Interviewer: A methionine stands out from a helix of our target, flavodoxin from Companilactobacillus, and the starting minibinder is modelled gathering around it.

The target sequence is MVLKDSRGDQDIMAKKVLVAYYSWSGTTKRLAQQINSQVPGSTIFEIKVPDNTFSNDMNKTSDISKRQLANNDLPEVVEQVEKLNDYDLVLVGGPVWSGAISTPVMSFLNDIQGFSGQVAPVYTDAGSYDGYEASFKKSAGKLDVIKGFEGHQDLNAWLEQVTR

The starting binder is SPDRERLEDLIKQMYRVKSHAEAKRLRAEVERVVAESDLPEDEQFRFAGEAARLTEAAKAFFA

This is the structural model for those sequences.
């Protein structure tokens, strides 16, 4: 409601929002779509890696991600965000892998290091919210990281805080 | 044995779980089938043990 109100809100500096996500199982995709639907004017962007980078098998996918990390061989993100600096806020969705951000999200954060706006993680089912957000902040490097959203929290309240 | 075939299929599904909750649900089904089966005791332990290990792997990976 408030995000769709065109009646001259005192806070007219509403942020331009990109909802970027990587999804392995579809869960993060659904969360990203929900957020996009509730932020008028936002753009949704899928973080894509090459086909067959991961498996449908959870143990094989876990092993692949561990090898990527051990070898410093993160997967390529095959498409880049156009006009990234037109955005004020990039929401970055991804699965929780071993308590941390997924390797495609790491690659995306590396690719956007020149971004001057704010970034926030979007995730669900983390064993430790602070642990996941610390992992995200570590990979974000110089990016301006703000507090993220975990899927069981109040989405509208968080969106009002981070978007206007 | 139909029970063995069912258990093998459940374990195969557990390798493809998408969440810890799904792993827990499938493990519960494995334990029900084992409890109702006439399989040799060593097979019962192997199926239940594998389901337990897969549930712990899902917890470690998805949480």
């Amino acid at each position: 409601m408030v995000l769709k109100d065109s009646r001259g809100d005192q806070d007219i500096m509403a942020k331009k929002v990109l909802v970027a996500y990587y999804s392995w199982s579809g869960t993060t995709k659904r969360l990203a779509q929900q957020i996009n639907s509730q932020v008028p004017g936002s753009t949704i962007f899928e973080i894509k890696v090459p086909d067959n980078t991961f498996s449908n098998d959870m143990n094989k996918t876990s092993d692949i991600s561990k090898r990527q990390l051990a070898n410093n061989d993160l997967p390529e993100v095959v498409e880049q965000v156009e006009k990234l600096n037109d955005y004020d806020l990039v929401l970055v969705g991804g699965p929780v892998w071993s308590g941390a951000i997924s390797t495609p999200v790491m690659s995306f954060l590396n690719d956007i290091q020149g971004f001057s706006g704010q970034v926030a993680p979007v995730y669900t089912d983390a064993g430790s919210y602070d642990g996941y957000e610390a992992s995200f902040k570590k990979s974000a490097g110089k990016l301006d990281v703000i507090k993220g959203f975990e899927g069981h929290q109040d989405l509208n309240a968080w969106l009002e805080q981070v978007t206007r | 044995s139909p029970d063995r075939e069912r258990l093998e299929d459940l374990i195969k599904q557990m390798y493809r779980v998408k969440s810890h909750a799904e792993a827990k649900r499938l493990r519960a089904e494995v334990e029900r089938v084992v409890a109702e089966s006439d399989l040799p005791e060593d097979e019962q332990f192997r199926f239940a043990g594998e389901a337990a290990r897969l549930t712990e792997a899902a917890k470690a990976f998805f949480a």

How do they meet?

Designer: That is the target's Met58. The binder's Val17, Ala58 and Phe62 lie against it, while its Phe61 reaches the target's Trp97. These structures, like every change in binding we discuss, come from computation rather than measurement.

Interviewer: Phe62, on the binder's third helix, touches the target's Trp24 and Met58. After F62L, is the binder predicted to bind more or less avidly?

Designer: Much more avidly, it seems, and this mutant becomes the current lead. Leu62 touches the same partners, so my inference is that a smaller, branched side chain fits them better than a rigid ring.

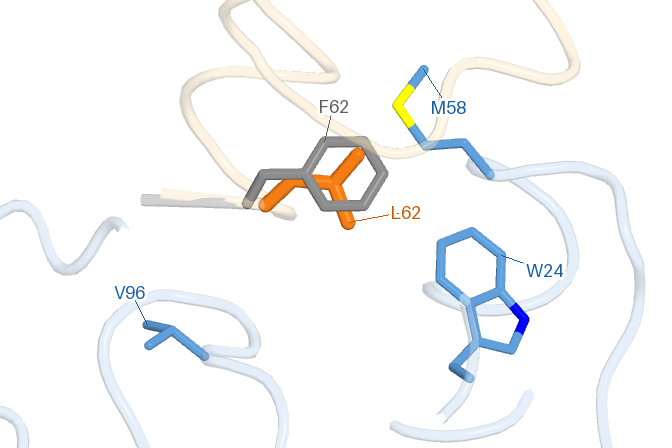
F62L beside the target's Trp24, Met58 and Val96, with the old side chain gray, the new one orange and target residues blue. In every panel, a dashed line is a polar contact in that particular model; the text goes by what most predictions agree on, which may be fewer bonds.

Interviewer: The binder's Ala58, on the same helix, rests on the target's Met58, and its Leu62 on Trp24 and Met58. Suppose someone swaps in A58S and L62M. Would that be an upgrade?

Designer: No, a large predicted downgrade, with no reliable placement of the binder. A hydroxyl may suit that greasy contact poorly, or methionine may fit worse than leucine, but this mutant cannot separate the two.

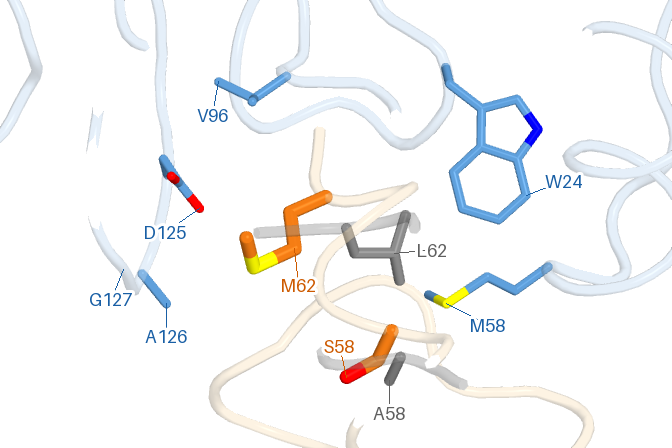
A58S and L62M with the target's Trp24, Met58, Val96 and nearby loop residues.

Interviewer: On the binder's first helix, Tyr15 shares a backbone hydrogen bond with the target's Met58, and Arg16 touches the target's Asn56. Can you tell me whether Y15R with R16Y improves or worsens binding?

Designer: It improves predicted binding, and both join the current lead. Arg15 keeps the backbone bond and adds a salt bridge to the target's Asp57, while Tyr16 lies against Asn56 and Asp57. Either the charge pairing or the ring's broader contact could be responsible.

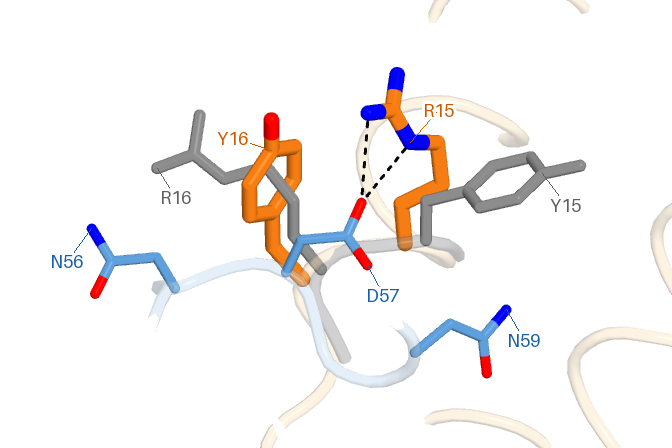
Y15R and R16Y near the target's Asn56, Asp57 and Asn59.

Interviewer: The binder's Leu62 sits against the target's Trp24 and Met58. Is binding lower or higher after L62M alone?

Designer: Far lower, by prediction, so leucine stays. Met62 reaches the same partners, and the binder's Leu54 even gains contact with Met58. The contacts don't explain the loss, though a flexible, unbranched chain may cost more to hold in place.

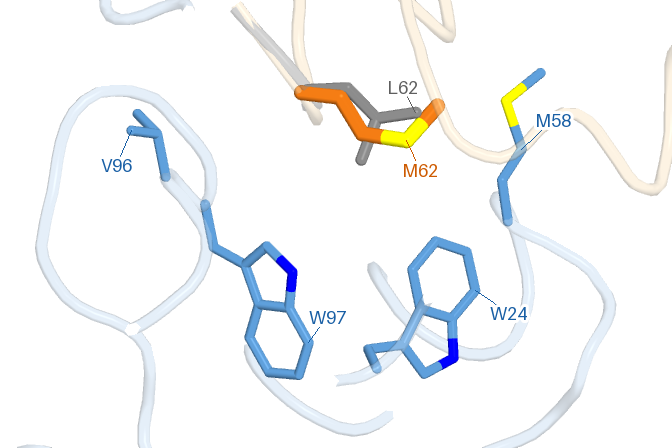
L62M among the target's Trp24, Met58, Val96 and Trp97.

Interviewer: Phe61, on the binder's third helix, contacts the target's Thr61, Ser62 and Trp97, and bonds backbone to backbone with Ser98. After F61L, does it bind more or less avidly?

Designer: Far less avidly, the prediction suggests, and no trustworthy bound arrangement emerges. Leucine is still hydrophobic, but probably lacks the broad, flat face needed to span the target's helix and tryptophan loop.

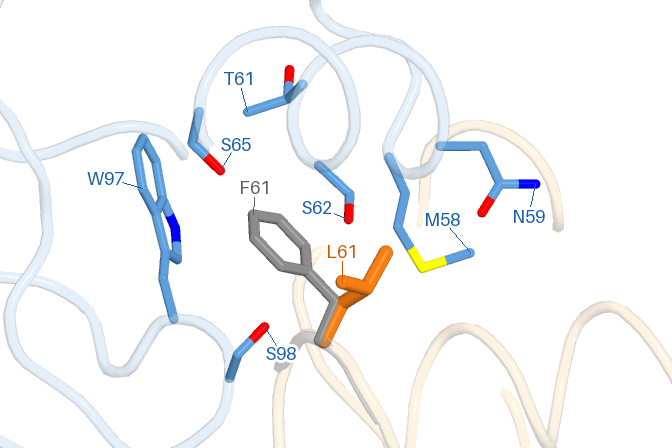
F61L laid onto the earlier design's pose, near the target's Thr61, Ser62, Trp97 and Ser98.

Interviewer: The binder's Arg15 has its salt bridge to the target's Asp57 and its backbone bond to Met58. Would going back with R15Y be an upgrade?

Designer: No, more of a wash in predicted binding, so the current lead keeps arginine. Tyr15 leans on Asp57 and preserves the backbone bond. The salt bridge therefore looks dispensable, which points to Tyr16 as the source of the earlier gain.

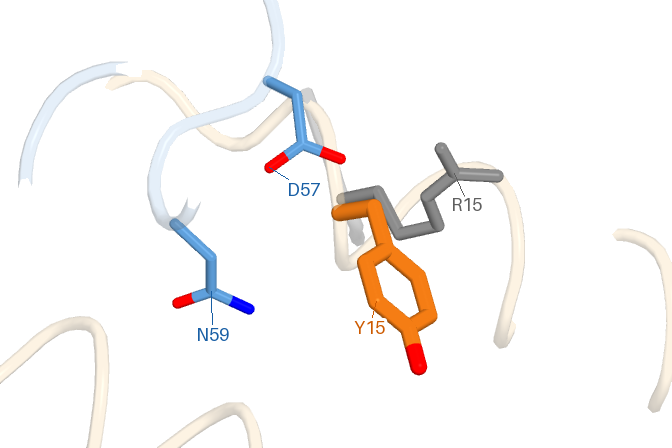
R15Y beside the target's Asp57 and Asn59.

Interviewer: Now combine R15Y and F61L, changing the binder's arginine at the target's Asp57 and its ring at Thr61, Ser62 and Trp97. Does that improve or worsen binding?

Designer: It greatly worsens computed binding and leaves the binder's position uncertain. Since R15Y alone looks neutral and F61L alone is damaging, losing the ring is the likely cause.

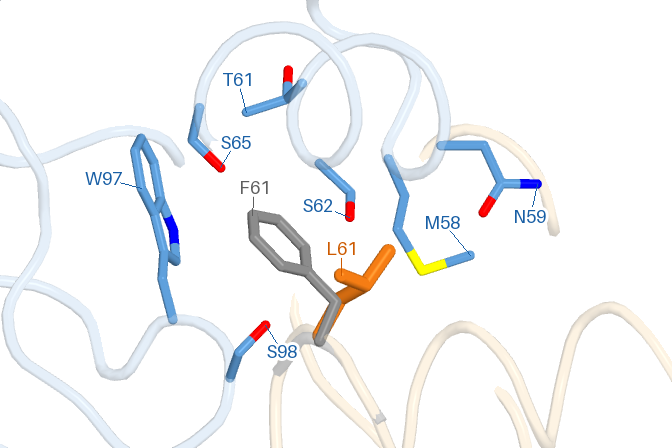
F61L from the double mutant, laid onto the earlier design's pose by the target's Thr61, Ser62 and Trp97.

Interviewer: Ser19, in a binder loop, only grazes the target's Asp125. Is binding lower or higher after S19A?

Designer: Lower, as modelled. Ala19 makes no consistent target contact, although the binder's Lys18 gains contact with the target's Trp24 and a hydrogen bond to the Asn56 backbone. Those changes hardly explain a loss. Serine's hydroxyl may help shape the binder's own loop.

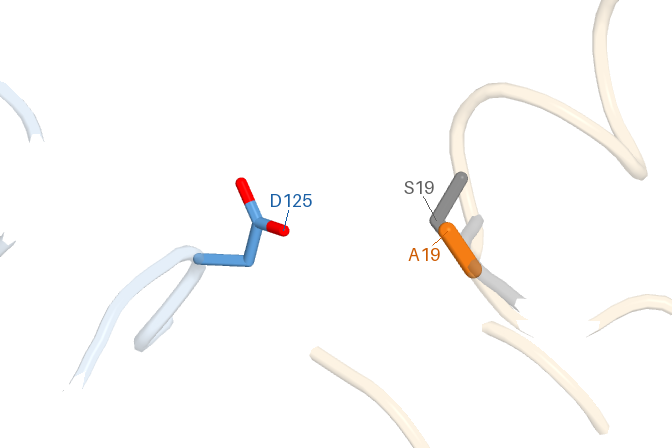
S19A near the target's Asp125.

Interviewer: L62F restores the original ring where the binder's leucine meets the target's Trp24 and Met58. Does that mutant bind more or less avidly?

Designer: Less avidly, according to the prediction. Phe62 retains both partners, so the preference for leucine again seems a matter of shape, and it survives the changes in the first helix.

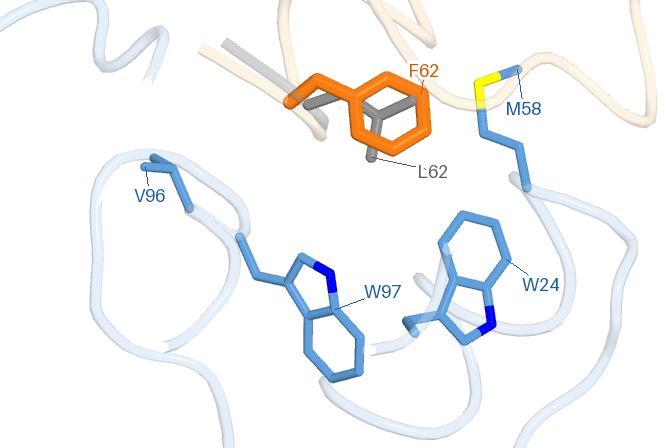
L62F with the target's Trp24, Met58, Val96 and Trp97.

Interviewer: The binder's loop residue Val17 touches the target's Met58, and its Phe61 covers Thr61, Ser62 and Trp97. Suppose V17I and F61R go in together. An upgrade?

Designer: No, a steep predicted downgrade. The binder sits differently, and neither new residue holds a lasting contact with the target. A charge replacing the aromatic ring is a plausible cause, but the larger isoleucine could contribute too.

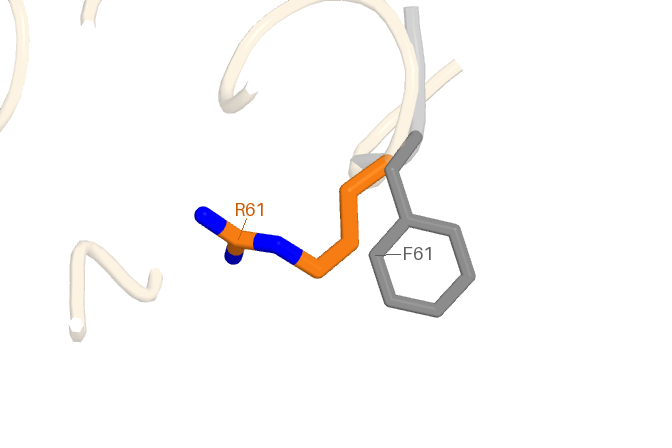
F61R with the old binder laid onto the new pose, and no target residue close enough to draw.

Interviewer: The binder's terminal Ala63 brushes the target's loops at Val96, Gly99 and Asp125 through Gly127. Can you tell me whether A63I improves or worsens binding?

Designer: It worsens predicted binding sharply. Ile63 makes a backbone hydrogen bond with the target's Gly99, but the binder's Leu62 loses contact with Trp24. I suspect the extra bulk shifts the end of the helix out of its seat.

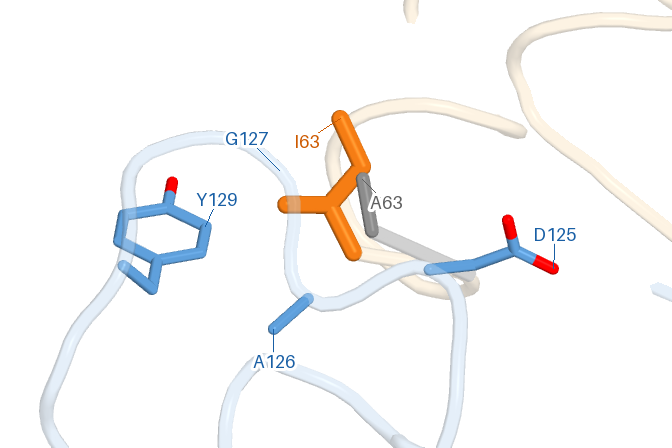
A63I beside the target's Asp125, Ala126, Gly127 and Tyr129.

Interviewer: The binder's Ala58 offers just a methyl group to the target's Met58. Is binding lower or higher after A58F?

Designer: It is expected to be much lower, and the complex has no dependable geometry. Alanine probably lets the helix approach the methionine closely, leaving too little room for a ring.

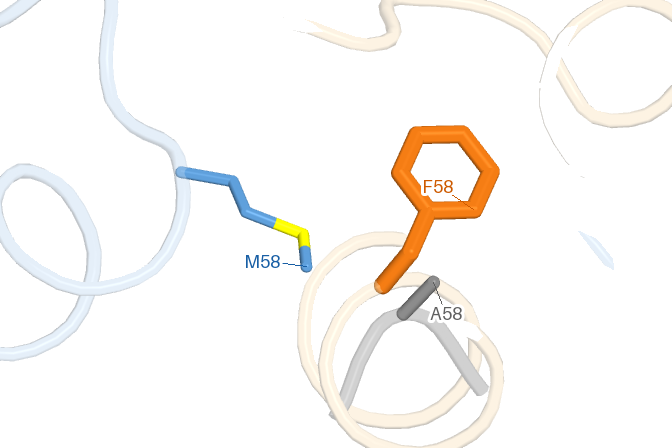
A58F next to the target's Met58.

Interviewer: And after L62H, which replaces the binder's leucine against the target's Trp24 and Met58, does it bind more or less avidly?

Designer: Far less avidly in the prediction, with no convincing way for the proteins to meet. Histidine's polar nitrogens would likely give up water there without finding good hydrogen-bond partners.

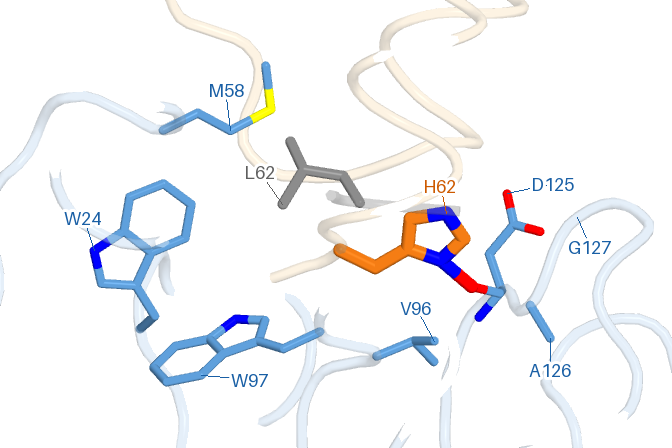
L62H amid the target's Trp24, Met58, Val96, Trp97 and neighbouring loop residues.

Interviewer: Leu54, on the binder's third helix, skims the target's Met58 and Asn59. Suppose someone swaps in L54F. Would that be an upgrade?

Designer: Yes, a predicted upgrade, and it enters the current lead. Phe54 still touches those residues only lightly, so the contacts offer no clear explanation. The ring might steady the binder's own helices at the edge of the interface.

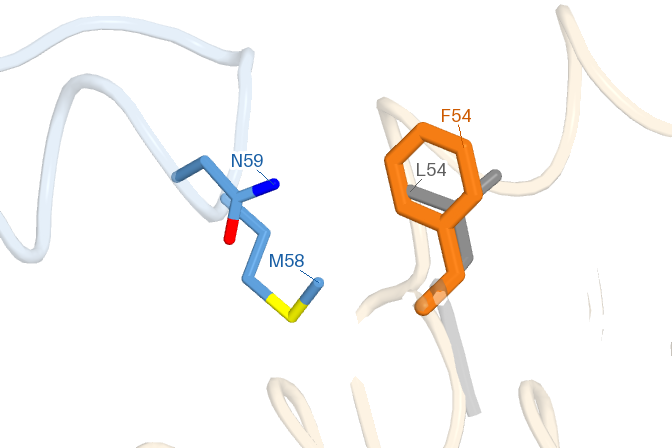
L54F near the target's Met58 and Asn59.

Interviewer: The binder's Tyr16 lies along the target's Asn56 and Asp57. Does Y16R improve or worsen binding?

Designer: It worsens modelled binding by a wide margin. Arg16 keeps only Asn56. The binder also loses Arg15's salt bridge to Asp57, and a backbone bond that Ala63 makes with the target's Gly99 in the current lead. Tyrosine seems to help seat the whole binder, and adjacent arginines may also repel each other.

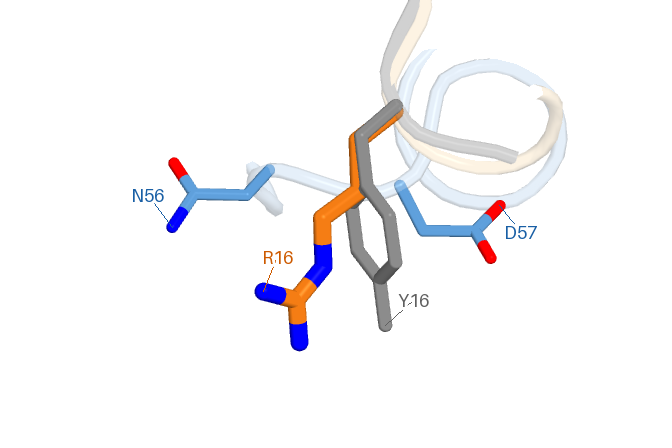
Y16R alongside the target's Asn56 and Asp57.

Interviewer: The binder's Val17 presses on the target's Met58. Is binding lower or higher after V17L?

Designer: Lower, by prediction. Leu17 still reaches Met58, so no lost partner accounts for it. The shorter valine may simply fit this loop position better.

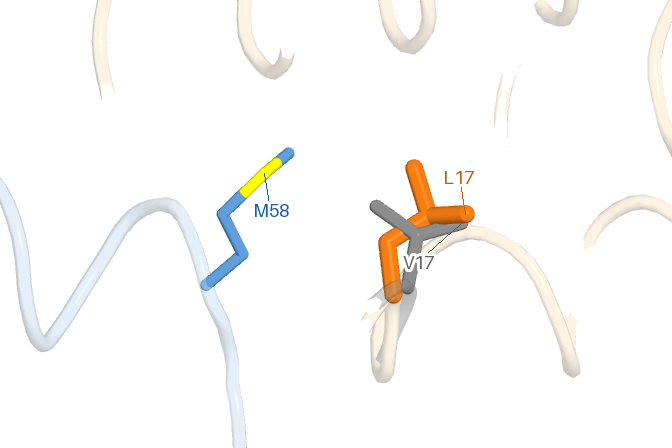
V17L beside the target's Met58.

Interviewer: With Phe54 now in the binder, take L62F again, at the leucine touching the target's Trp24 and Met58. Does it bind more or less avidly?

Designer: Much less avidly, as computed, so the current lead stands. Phe62 meets the same partners, which again suggests that how a side chain fits matters more here than which residues it reaches.

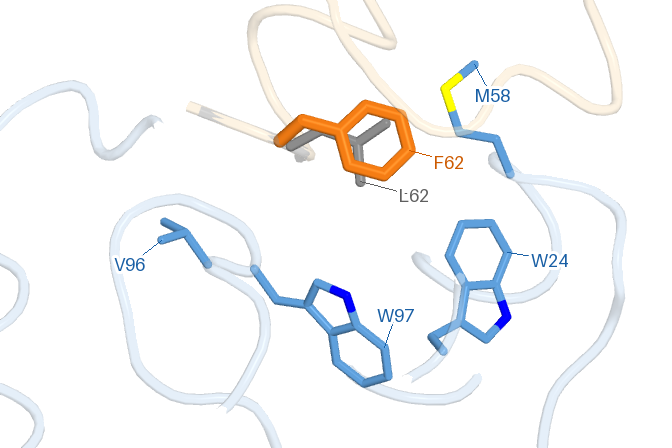
L62F in the Phe54 binder, with the target's Trp24, Met58, Val96 and Trp97.

Interviewer: Which design comes out best overall?

Designer: The one carrying Y15R, R16Y, L54F and F62L. It is predicted to bind far better than the start, and its interface is modelled with confidence.

Its sequence is SPDRERLEDLIKQMRYVKSHAEAKRLRAEVERVVAESDLPEDEQFRFAGEAARFTEAAKAFLA

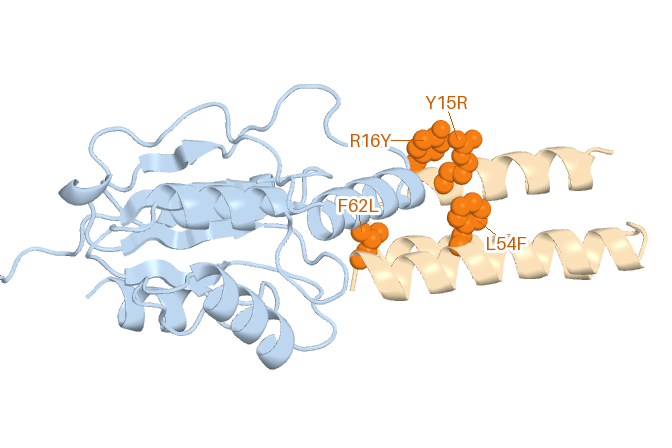
The whole final complex, with the target pale blue, the binder pale orange and side chains that differ from the start as orange spheres.

Interviewer: So what does this target want from a binder?

Designer: The predictions favor a closely fitted hydrophobic rim around the target's Met58, made of the binder's Val17, Ala58 and Leu62, with that leucine also reaching the target's Trp24. They favor aromatic rings to either side: Phe61 against the target's Thr61, Ser62 and Trp97, and Tyr16 along its Asn56 and Asp57. Backbone hydrogen bonds tie binder positions 15, 61 and 63 to the target's Met58, Ser98 and Gly99. Binder position 15 accepts arginine or tyrosine, while Phe54 and Ser19 are preferred for less evident reasons.

On the binder, the predictions argue against extra bulk at 17, 58 or 63, against giving up the rings at 16 or 61, and against phenylalanine, methionine or histidine at 62.